# Tuning an antibody against an isoaspartyl peptidase

The target is an isoaspartyl peptidase from Oscillospiraceae, or possibly one domain of it: MKYIVHKRFKNKAICGDVNLPALTECESYDGFITYEGKTICCETSENAHQYFSRNDDGMGMVRGHLTQSIQKALSKRDSDYQDRWDMVWDDNVCKKYKRTDYEDYWLWNHEFFHASIDDLRHIAQLVGVKEVM

The starting antibody Fv is: VH: DVQLQESGPSLVKPSQTLSLTCSVTGDSIESFSWSWIRKFPGNRLEYMGYVHALGVTRYNPSLKSRISITRDTSKNQYYLDLNSVTTEDTATYYCANRALDYWGQGTLVTVSA VL: DIVLTQSPATLSVTPGNSVSLSCRASQSISDFLHWYQQKSHESPRLLIKYAETLESGIPSRFRGRGRGTRFRLSINSVETEDFGMYFCQQSIRRIRTFGGGTKLEIK

Predicted starting complex, target first:
């Protein structure tokens, strides 16, 4: 599977400290994101979700932008905070990406970070992301 | 600026349906979520329920199936219906947005034979 | 259901003195706690949102503190316009709940 770095990754990888600029192309092997034969992180890890996006369709940079923008919009503690969350809880597209092991909390499952661009654009519009790529 | 105004009867008989209207100006009701709140004699506030921008409603369980919140987007209004009222439903009724930072001025509804 | 317990029920103060109002939640609500003022014949007015954030247009003598289950509203140097009812309200649940209120009255 193909991945792209959508945001500079300057962290401790499994192989040691790395510095991967945005637009770096990576591949997955056996459930791990790799670069030039080096193991970076597990595909389901927080580091994978924060810095890497699936790119088999060439849309990895857009996917990374959308997932980050959605999370940023939902974290904003303004007058619309609760209204955005109320809509997320009731939206059938959003529900496809909810972790089911937490009934009282909304956590995005792993598939959210690999979601189709159409689904991500739907969610972005729902939560008020203004610049939808 | 969003403005809300309640309207409806000030006196309702027991067993009847209490019906109130909230008229919203300054924004489209389709873009936001809207609430009903009431204040009983003795200063107790109760959140009754809301309708959100997608049209889904949620109600306080204390009101069971007596409550209905609806909207008419063409009139920019939303409504409260409370069935089978008793004297214990005597209160000042407020409409407000979901965030509860914009409130109507309130309307006193007395339930009395 | 989340129960909010406000204390004291009534607080008498001479203008110029400072006061502190308490709100306790029956379970953790993080910082999803808001404070309202209501004067006679008026609608509730938002003072503090998310426990500690002062609403635009509210005087800086009002201050909110707290997280979890214990919250306070402080008023430094109470002015005559501050007398009335004060309510806390939680927003962690879809169905909001309010505290029973504290009446702030002139001594």
């Amino acid at each position: 599977m193909k991945y792209i770095v959508h945001k500079r990754f300057k962290n401790k990888a499994i192989c040691g400290d790395v510095n991967l600029p945005a637009l770096t192309e990576c591949e997955s092997y056996d459930g791990f994101i790799t670069y030039e034969g080096k193991t970076i992180c597990c595909e389901t890890s927080e580091n994978a979700h924060q810095y890497f996006s699936r790119n088999d369709d060439g849309m990895g940079m857009v996917r990374g932008h959308l997932t980050q923008s959605i999370q940023k919009a939902l974290s904003k503690r303004d007058s619309d905070y609760q209204d955005r969350w109320d809509m997320v809880w009731d939206d059938n597209v959003c529900k496809k990406y909810k972790r089911t092991d937490y009934e009282d909390y909304w956590l995005w499952n792993h598939e959210f970070f690999h979601a189709s661009i159409d689904d991500l654009r739907h969610i972005a519009q729902l939560v008020g992301v203004k610049e939808v790529m | 600026d969003v403005q809300l105004q309640e309207s409806g009867p000030s006196l309702v008989k027991p067993s009847q349906t209490l019906s109130l209207t909230c008229s919203v100006t300054g924004d489209s009701i389709e873009s936001f979520s809207w609430s009903w709140i009431r204040k009983f004699p003795g200063n107790r506030l109760e959140y009754m329920g809301y309708v959100h921008a997608l049209g889904v409603t949620r109600y306080n369980p204390s009101l069971k199936s007596r409550i209905s919140i609806t909207r008419d987007t063409s009139k920019n209004q939303y409504y409260l219906d409370l069935n089978s009222v008793t004297t214990e439903d005597t209160a000042t009724y407020y409409c407000a947005n979901r965030a509860l930072d914009y409130w109507g001025q309130g309307t006193l509804v007395t339930v009395s034979a | 259901d989340i129960v909010l317990t406000q204390s004291p029920a009534t607080l008498s103060v001479t203008p110029g003195n400072s006061v502190s109002l308490s709100c306790r939640a029956s379970q953790s609500i993080s910082d999803f706690l808001h404070w309202y003022q209501q004067k006679s014949h008026e609608s509730p007015r938002l003072l503090i949102k998310y426990a500690e954030t002062l609403e635009s247009g509210i005087p800086s003598r009002f201050r909110g503190r707290g997280r979890g289950t214990r919250f306070r509203l402080s008023i430094n140097s109470v002015e005559t316009e501050d007398f009335g009812m004060y309510f806390c309200q939680q927003s962690i649940r879809r169905i909001r709940t309010f505290g029973g209120g504290t009446k702030l009255e002139i001594k």

The site is a largely helical, acidic patch. The heavy chain meets target Asp83, Asp86 and Asp90, while the light chain meets Arg77, Tyr81 and Trp89. Numbering runs sequentially along each chain, without an antibody scheme. Every structure and binding verdict here comes from computation, not experiment.

## Mutant 1

Problem: Heavy-chain Leu54 rests against target Met87 and Leu126. What does swapping it to Ser do?

Solution: The swap is predicted to impair binding, and no reliable pose emerges. Serine is probably too small and polar for these greasy neighbours.

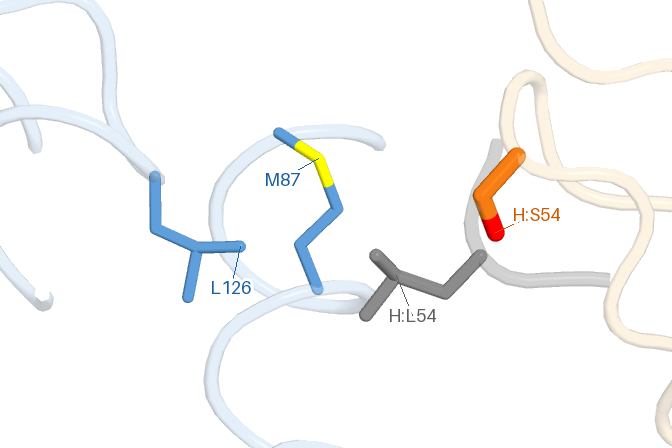
Heavy-chain Leu54 to Ser near Met87 and Leu126, with the old side chain gray, the new one orange and target residues blue. Dashes in these pictures mark polar contacts in a single prediction; the description keeps to bonds found in a majority of the models.

## Mutant 2

Problem: Heavy-chain Phe32 grazes target Asp80 and Asp83. What if Phe32 goes to Asp while heavy-chain Leu54, beside Met87 and Leu126, goes to Gln?

Solution: The pair is predicted to impair binding, leaving the pose uncertain. Repulsion between acids or lost hydrophobic contact could be responsible.

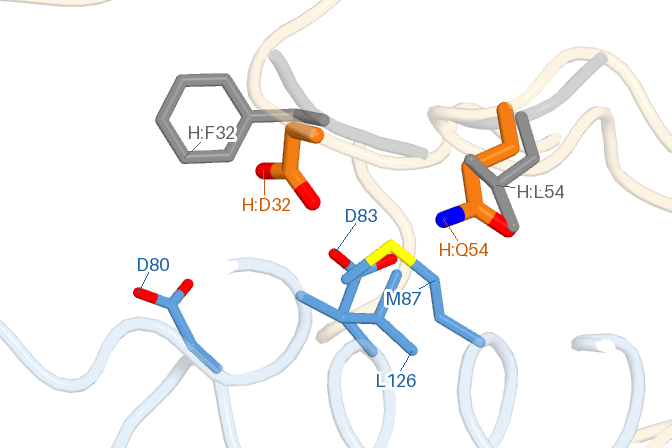
Heavy-chain Phe32 to Asp and Leu54 to Gln, with target Asp80, Asp83, Met87 and Leu126.

## Mutant 3

Problem: Light-chain Tyr50 lies against target Arg77 and hydrogen-bonds to the Asp78 backbone. How does Tyr50 to His fare?

Solution: Binding is predicted to suffer, and the model settles on no clear pose. The shorter ring may be unable to make both contacts.

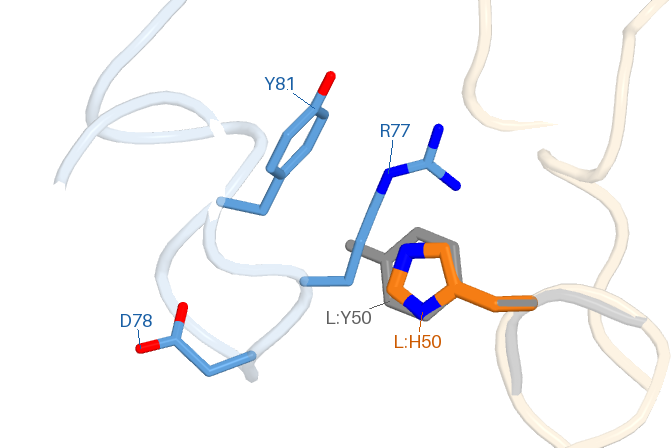
Light-chain Tyr50 to His, with target Arg77, Asp78 and Tyr81.

## Mutant 4

Problem: Heavy-chain Leu54 touches target Met87 and Leu126, and light-chain Asp31 salt-bridges Arg77. What follows from Leu54 to Phe plus Asp31 to Tyr?

Solution: Together they are predicted to impair binding, with no dependable pose. Tyrosine gives up the charge pairing and phenylalanine may fit poorly, but their effects cannot be separated.

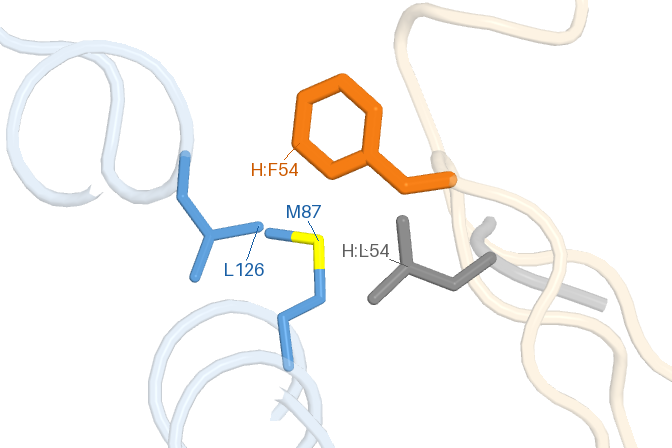
Heavy-chain Leu54 to Phe, with target Met87 and Leu126.

## Mutant 5

Problem: Light-chain Arg96 only brushes target Gln82. What does Arg96 to Asn change?

Solution: It is predicted to improve binding and becomes the best design so far. Asn96 also makes little contact, but heavy-chain Arg98 and light-chain Ser91 now nestle against Gln82. Heavy-chain Tyr50 gains a hydrogen bond to Asp86, while heavy-chain Arg58 loses its salt bridge to Asp90. The smaller residue may let its neighbours settle closer.

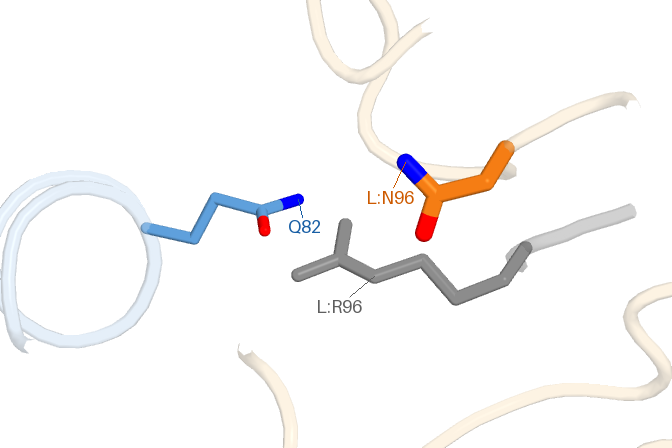
Light-chain Arg96 to Asn beside target Gln82.

## Mutant 6

Problem: Light-chain Asp31 and Tyr50 both hold target Arg77. What about Asp31 to Glu with Tyr50 to Ser?

Solution: This mutant is predicted to impair binding severely and has no trustworthy pose. Glutamate keeps the charge, so the missing ring is the likelier cause, though neither swap is tested alone.

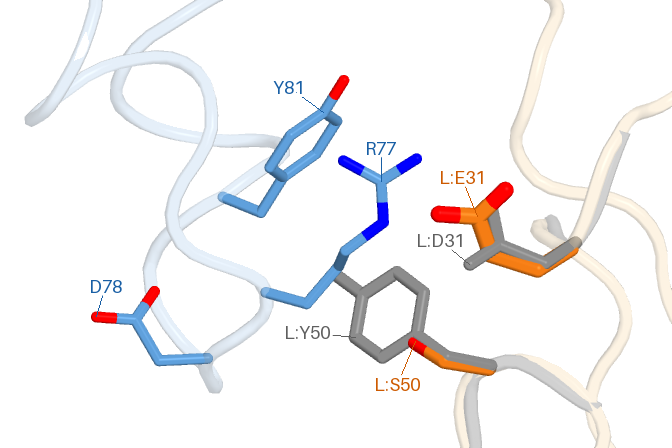
Light-chain Asp31 to Glu and Tyr50 to Ser, with target Arg77, Asp78 and Tyr81.

## Mutant 7

Problem: Heavy-chain Asp101 scarcely reaches target Ser79. What is the effect of Asp101 to Glu?

Solution: The longer acid is predicted to impair binding. Yet it touches and hydrogen-bonds to Ser79, and light-chain Arg93 and Arg94 gain salt bridges to Asp104 and Asp90, respectively. These contacts do not explain the decline.

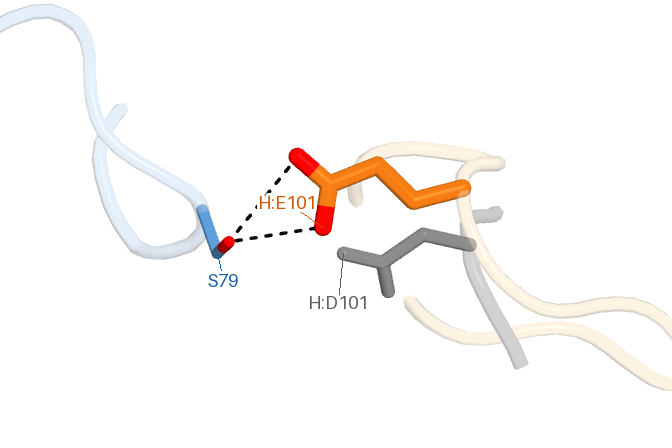
Heavy-chain Asp101 to Glu beside target Ser79.

## Mutant 8

Problem: Heavy-chain Arg98 leans on target Gln82 and salt-bridges Asp86, while heavy-chain Ala99 skims Ser79 and Gln82. What happens with Arg98 to Tyr and Ala99 to Gln?

Solution: Predicted binding is heavily impaired, and the pose is unresolved. Losing the salt bridge could explain this, as could added bulk at position 99.

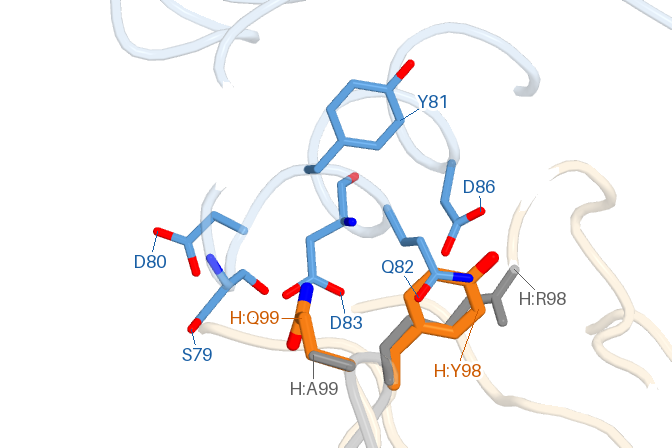
Heavy-chain Arg98 to Tyr and Ala99 to Gln, with target residues including Ser79, Gln82 and Asp86.

## Mutant 9

Problem: Heavy-chain His52 touches target Asp86 and hydrogen-bonds to Asp90, and heavy-chain Arg98 pairs with Asp86. How do His52 to Asn and Arg98 to Gln perform together?

Solution: They are predicted to impair binding sharply, with no convincing pose. Neutral amides cannot form salt bridges, which may matter most at position 98.

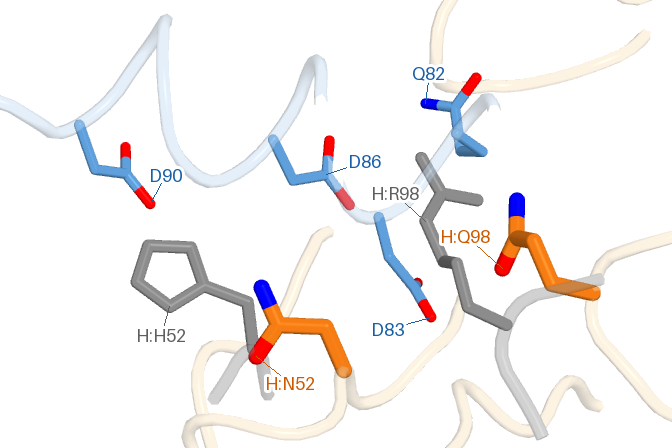
Heavy-chain His52 to Asn and Arg98 to Gln, with target Gln82, Asp83, Asp86 and Asp90.

## Mutant 10

Problem: What does heavy-chain Arg98 to Glu do alone, given the arginine's contacts with target Gln82 and Asp86?

Solution: Reversing the charge is predicted to impair binding greatly, and no firm pose appears. An acid would probably repel Asp86. All three replacements tried here remove the positive charge, suggesting that it matters.

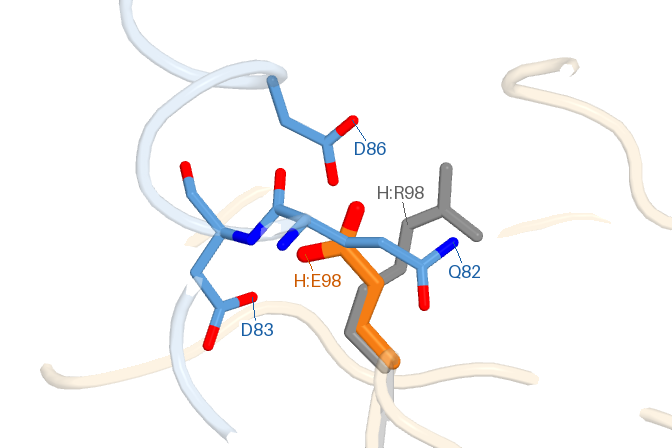
Heavy-chain Arg98 to Glu, with target Gln82, Asp83 and Asp86.

## Mutant 11

Problem: Light-chain Tyr50 contacts target Arg77 and Asp78, and light-chain Arg94 lies on Trp89. What comes of Tyr50 to Ala with Arg94 to Glu?

Solution: The prediction is badly impaired binding, without a credible pose. Alanine lacks the ring and hydroxyl, and glutamate adds negative charge near an acidic surface. Either could contribute.

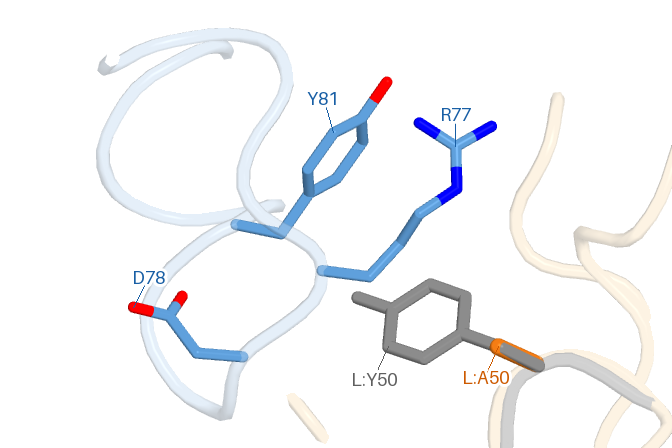
Light-chain Tyr50 to Ala, with target Arg77, Asp78 and Tyr81.

## Mutant 12

Problem: Heavy-chain His52 sits against target Asp86 and Asp90, hydrogen-bonding to the latter. What does His52 to Ser do?

Solution: Serine is predicted to improve binding, and this becomes the best design so far. Ser52 hardly touches Asp86, but heavy-chain Phe32 now presses on Asp83. A smaller side chain may allow better seating, which also points to the Arg98 swap as the likelier problem in mutant 9.

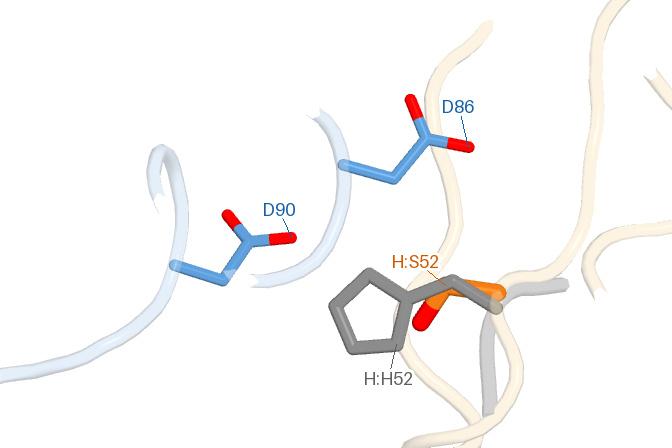
Heavy-chain His52 to Ser, with target Asp86 and Asp90.

## Mutant 13

Problem: Light-chain Tyr50 now rests on both target Arg77 and Asp78, keeping its backbone hydrogen bond. How does Tyr50 to Glu compare?

Solution: It is predicted to impair binding drastically, leaving no assured pose. Any attraction to Arg77 apparently fails to replace the ring and hydroxyl.

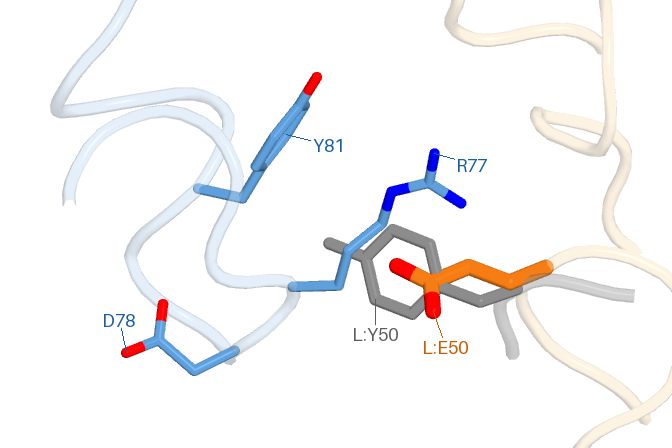
Light-chain Tyr50 to Glu, with target Arg77, Asp78 and Tyr81.

## Mutant 14

Problem: Light-chain Phe32 lies against target Arg77 and Tyr81, and light-chain Tyr50 against Arg77 and Asp78. What about Phe32 to Gln with Tyr50 to Arg?

Solution: A large loss of binding is predicted, and the pose is in doubt. Arg77 loses two aromatic partners and may face a like charge, though the blame cannot be divided.

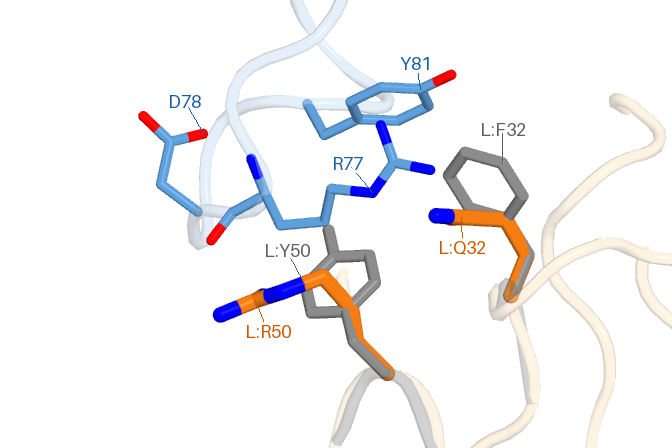
Light-chain Phe32 to Gln and Tyr50 to Arg, with target Arg77, Asp78 and Tyr81.

## Mutant 15

Problem: Heavy-chain Phe32 touches target Asp83, and heavy-chain Val56 touches Asp90. What results from Phe32 to Arg plus Val56 to Ser?

Solution: The pair is predicted to improve binding, giving a new best design so far. Arg32 salt-bridges Asp80 and Asp83, Ser56 hydrogen-bonds to Asp90, and heavy-chain Arg58 gains a salt bridge to Asp104. Polar partners plausibly suit these acids better than greasy ones, but neither swap can claim the credit alone.

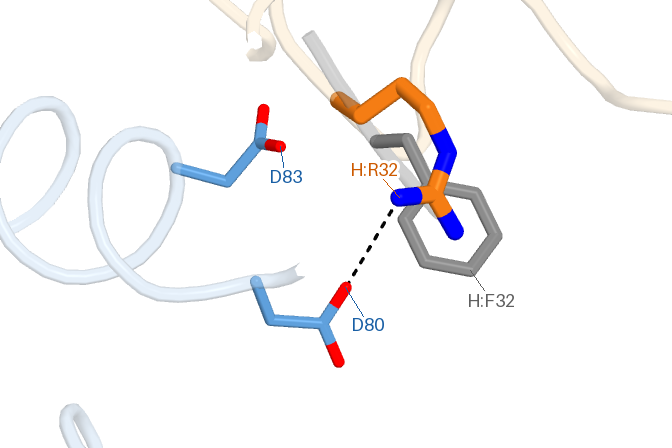
Heavy-chain Phe32 to Arg, with target Asp80 and Asp83.

## Mutant 16

Problem: Light-chain Arg94 lies against target Trp89. What does Arg94 to Trp do?

Solution: This swap is predicted to impair binding severely. Trp94 misses Trp89 and merely grazes Gln82. Light-chain Asp31 gains packing against Arg77, while heavy-chain Arg58 moves onto Trp89 and loses its Asp104 salt bridge. Arginine's flexibility and charge probably suit this spot better.

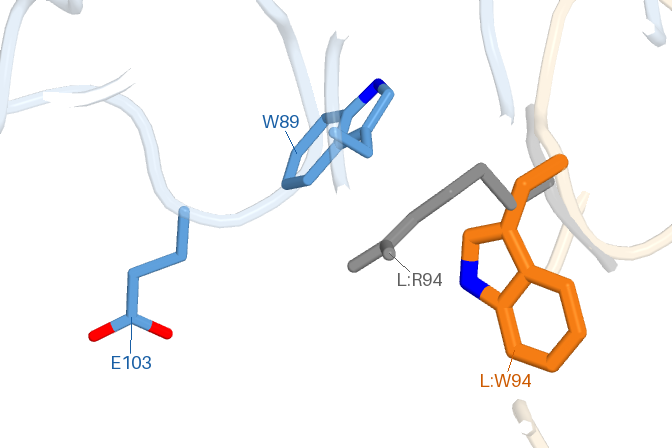
Light-chain Arg94 to Trp, with target Trp89 and Glu103.

## What this target wants

The best design overall is mutant 15, carrying light-chain Arg96 to Asn and heavy-chain His52 to Ser, Phe32 to Arg and Val56 to Ser. It has a confident modelled interface and is predicted to bind far better than the start.

Its sequence is: VH: DVQLQESGPSLVKPSQTLSLTCSVTGDSIESRSWSWIRKFPGNRLEYMGYVSALGSTRYNPSLKSRISITRDTSKNQYYLDLNSVTTEDTATYYCANRALDYWGQGTLVTVSA VL: DIVLTQSPATLSVTPGNSVSLSCRASQSISDFLHWYQQKSHESPRLLIKYAETLESGIPSRFRGRGRGTRFRLSINSVETEDFGMYFCQQSIRRINTFGGGTKLEIK

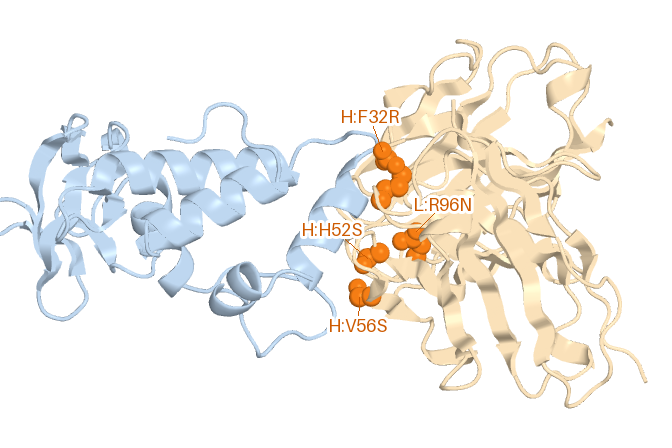
The final complex, with the target pale blue, the antibody pale orange and changed side chains as orange spheres.

Along the target's acidic face, the predictions favor positive charges and hydrogen-bond donors. Heavy-chain Arg98 pairs with Asp86, Arg32 with Asp80 and Asp83, and Arg58 with Asp104. Heavy-chain Ser33 and Tyr50 hydrogen-bond to Asp86. Small polar residues suit tighter spots: in the final model, heavy-chain Ser52 and Ser56 hydrogen-bond to Asp90, and light-chain Asn96 to Gln82.

Around target Arg77, they favor keeping light-chain Tyr50, Phe32 and Asp31, two rings and an acid, with the clearest evidence for Tyr50. They also favor retaining light-chain Arg94 on Trp89 and leucine at heavy-chain position 54.

The predictions argue against acids facing the target's aspartates, replacing light-chain Tyr50, removing the charge of heavy-chain Arg98, and assuming that extra contacts make a better design.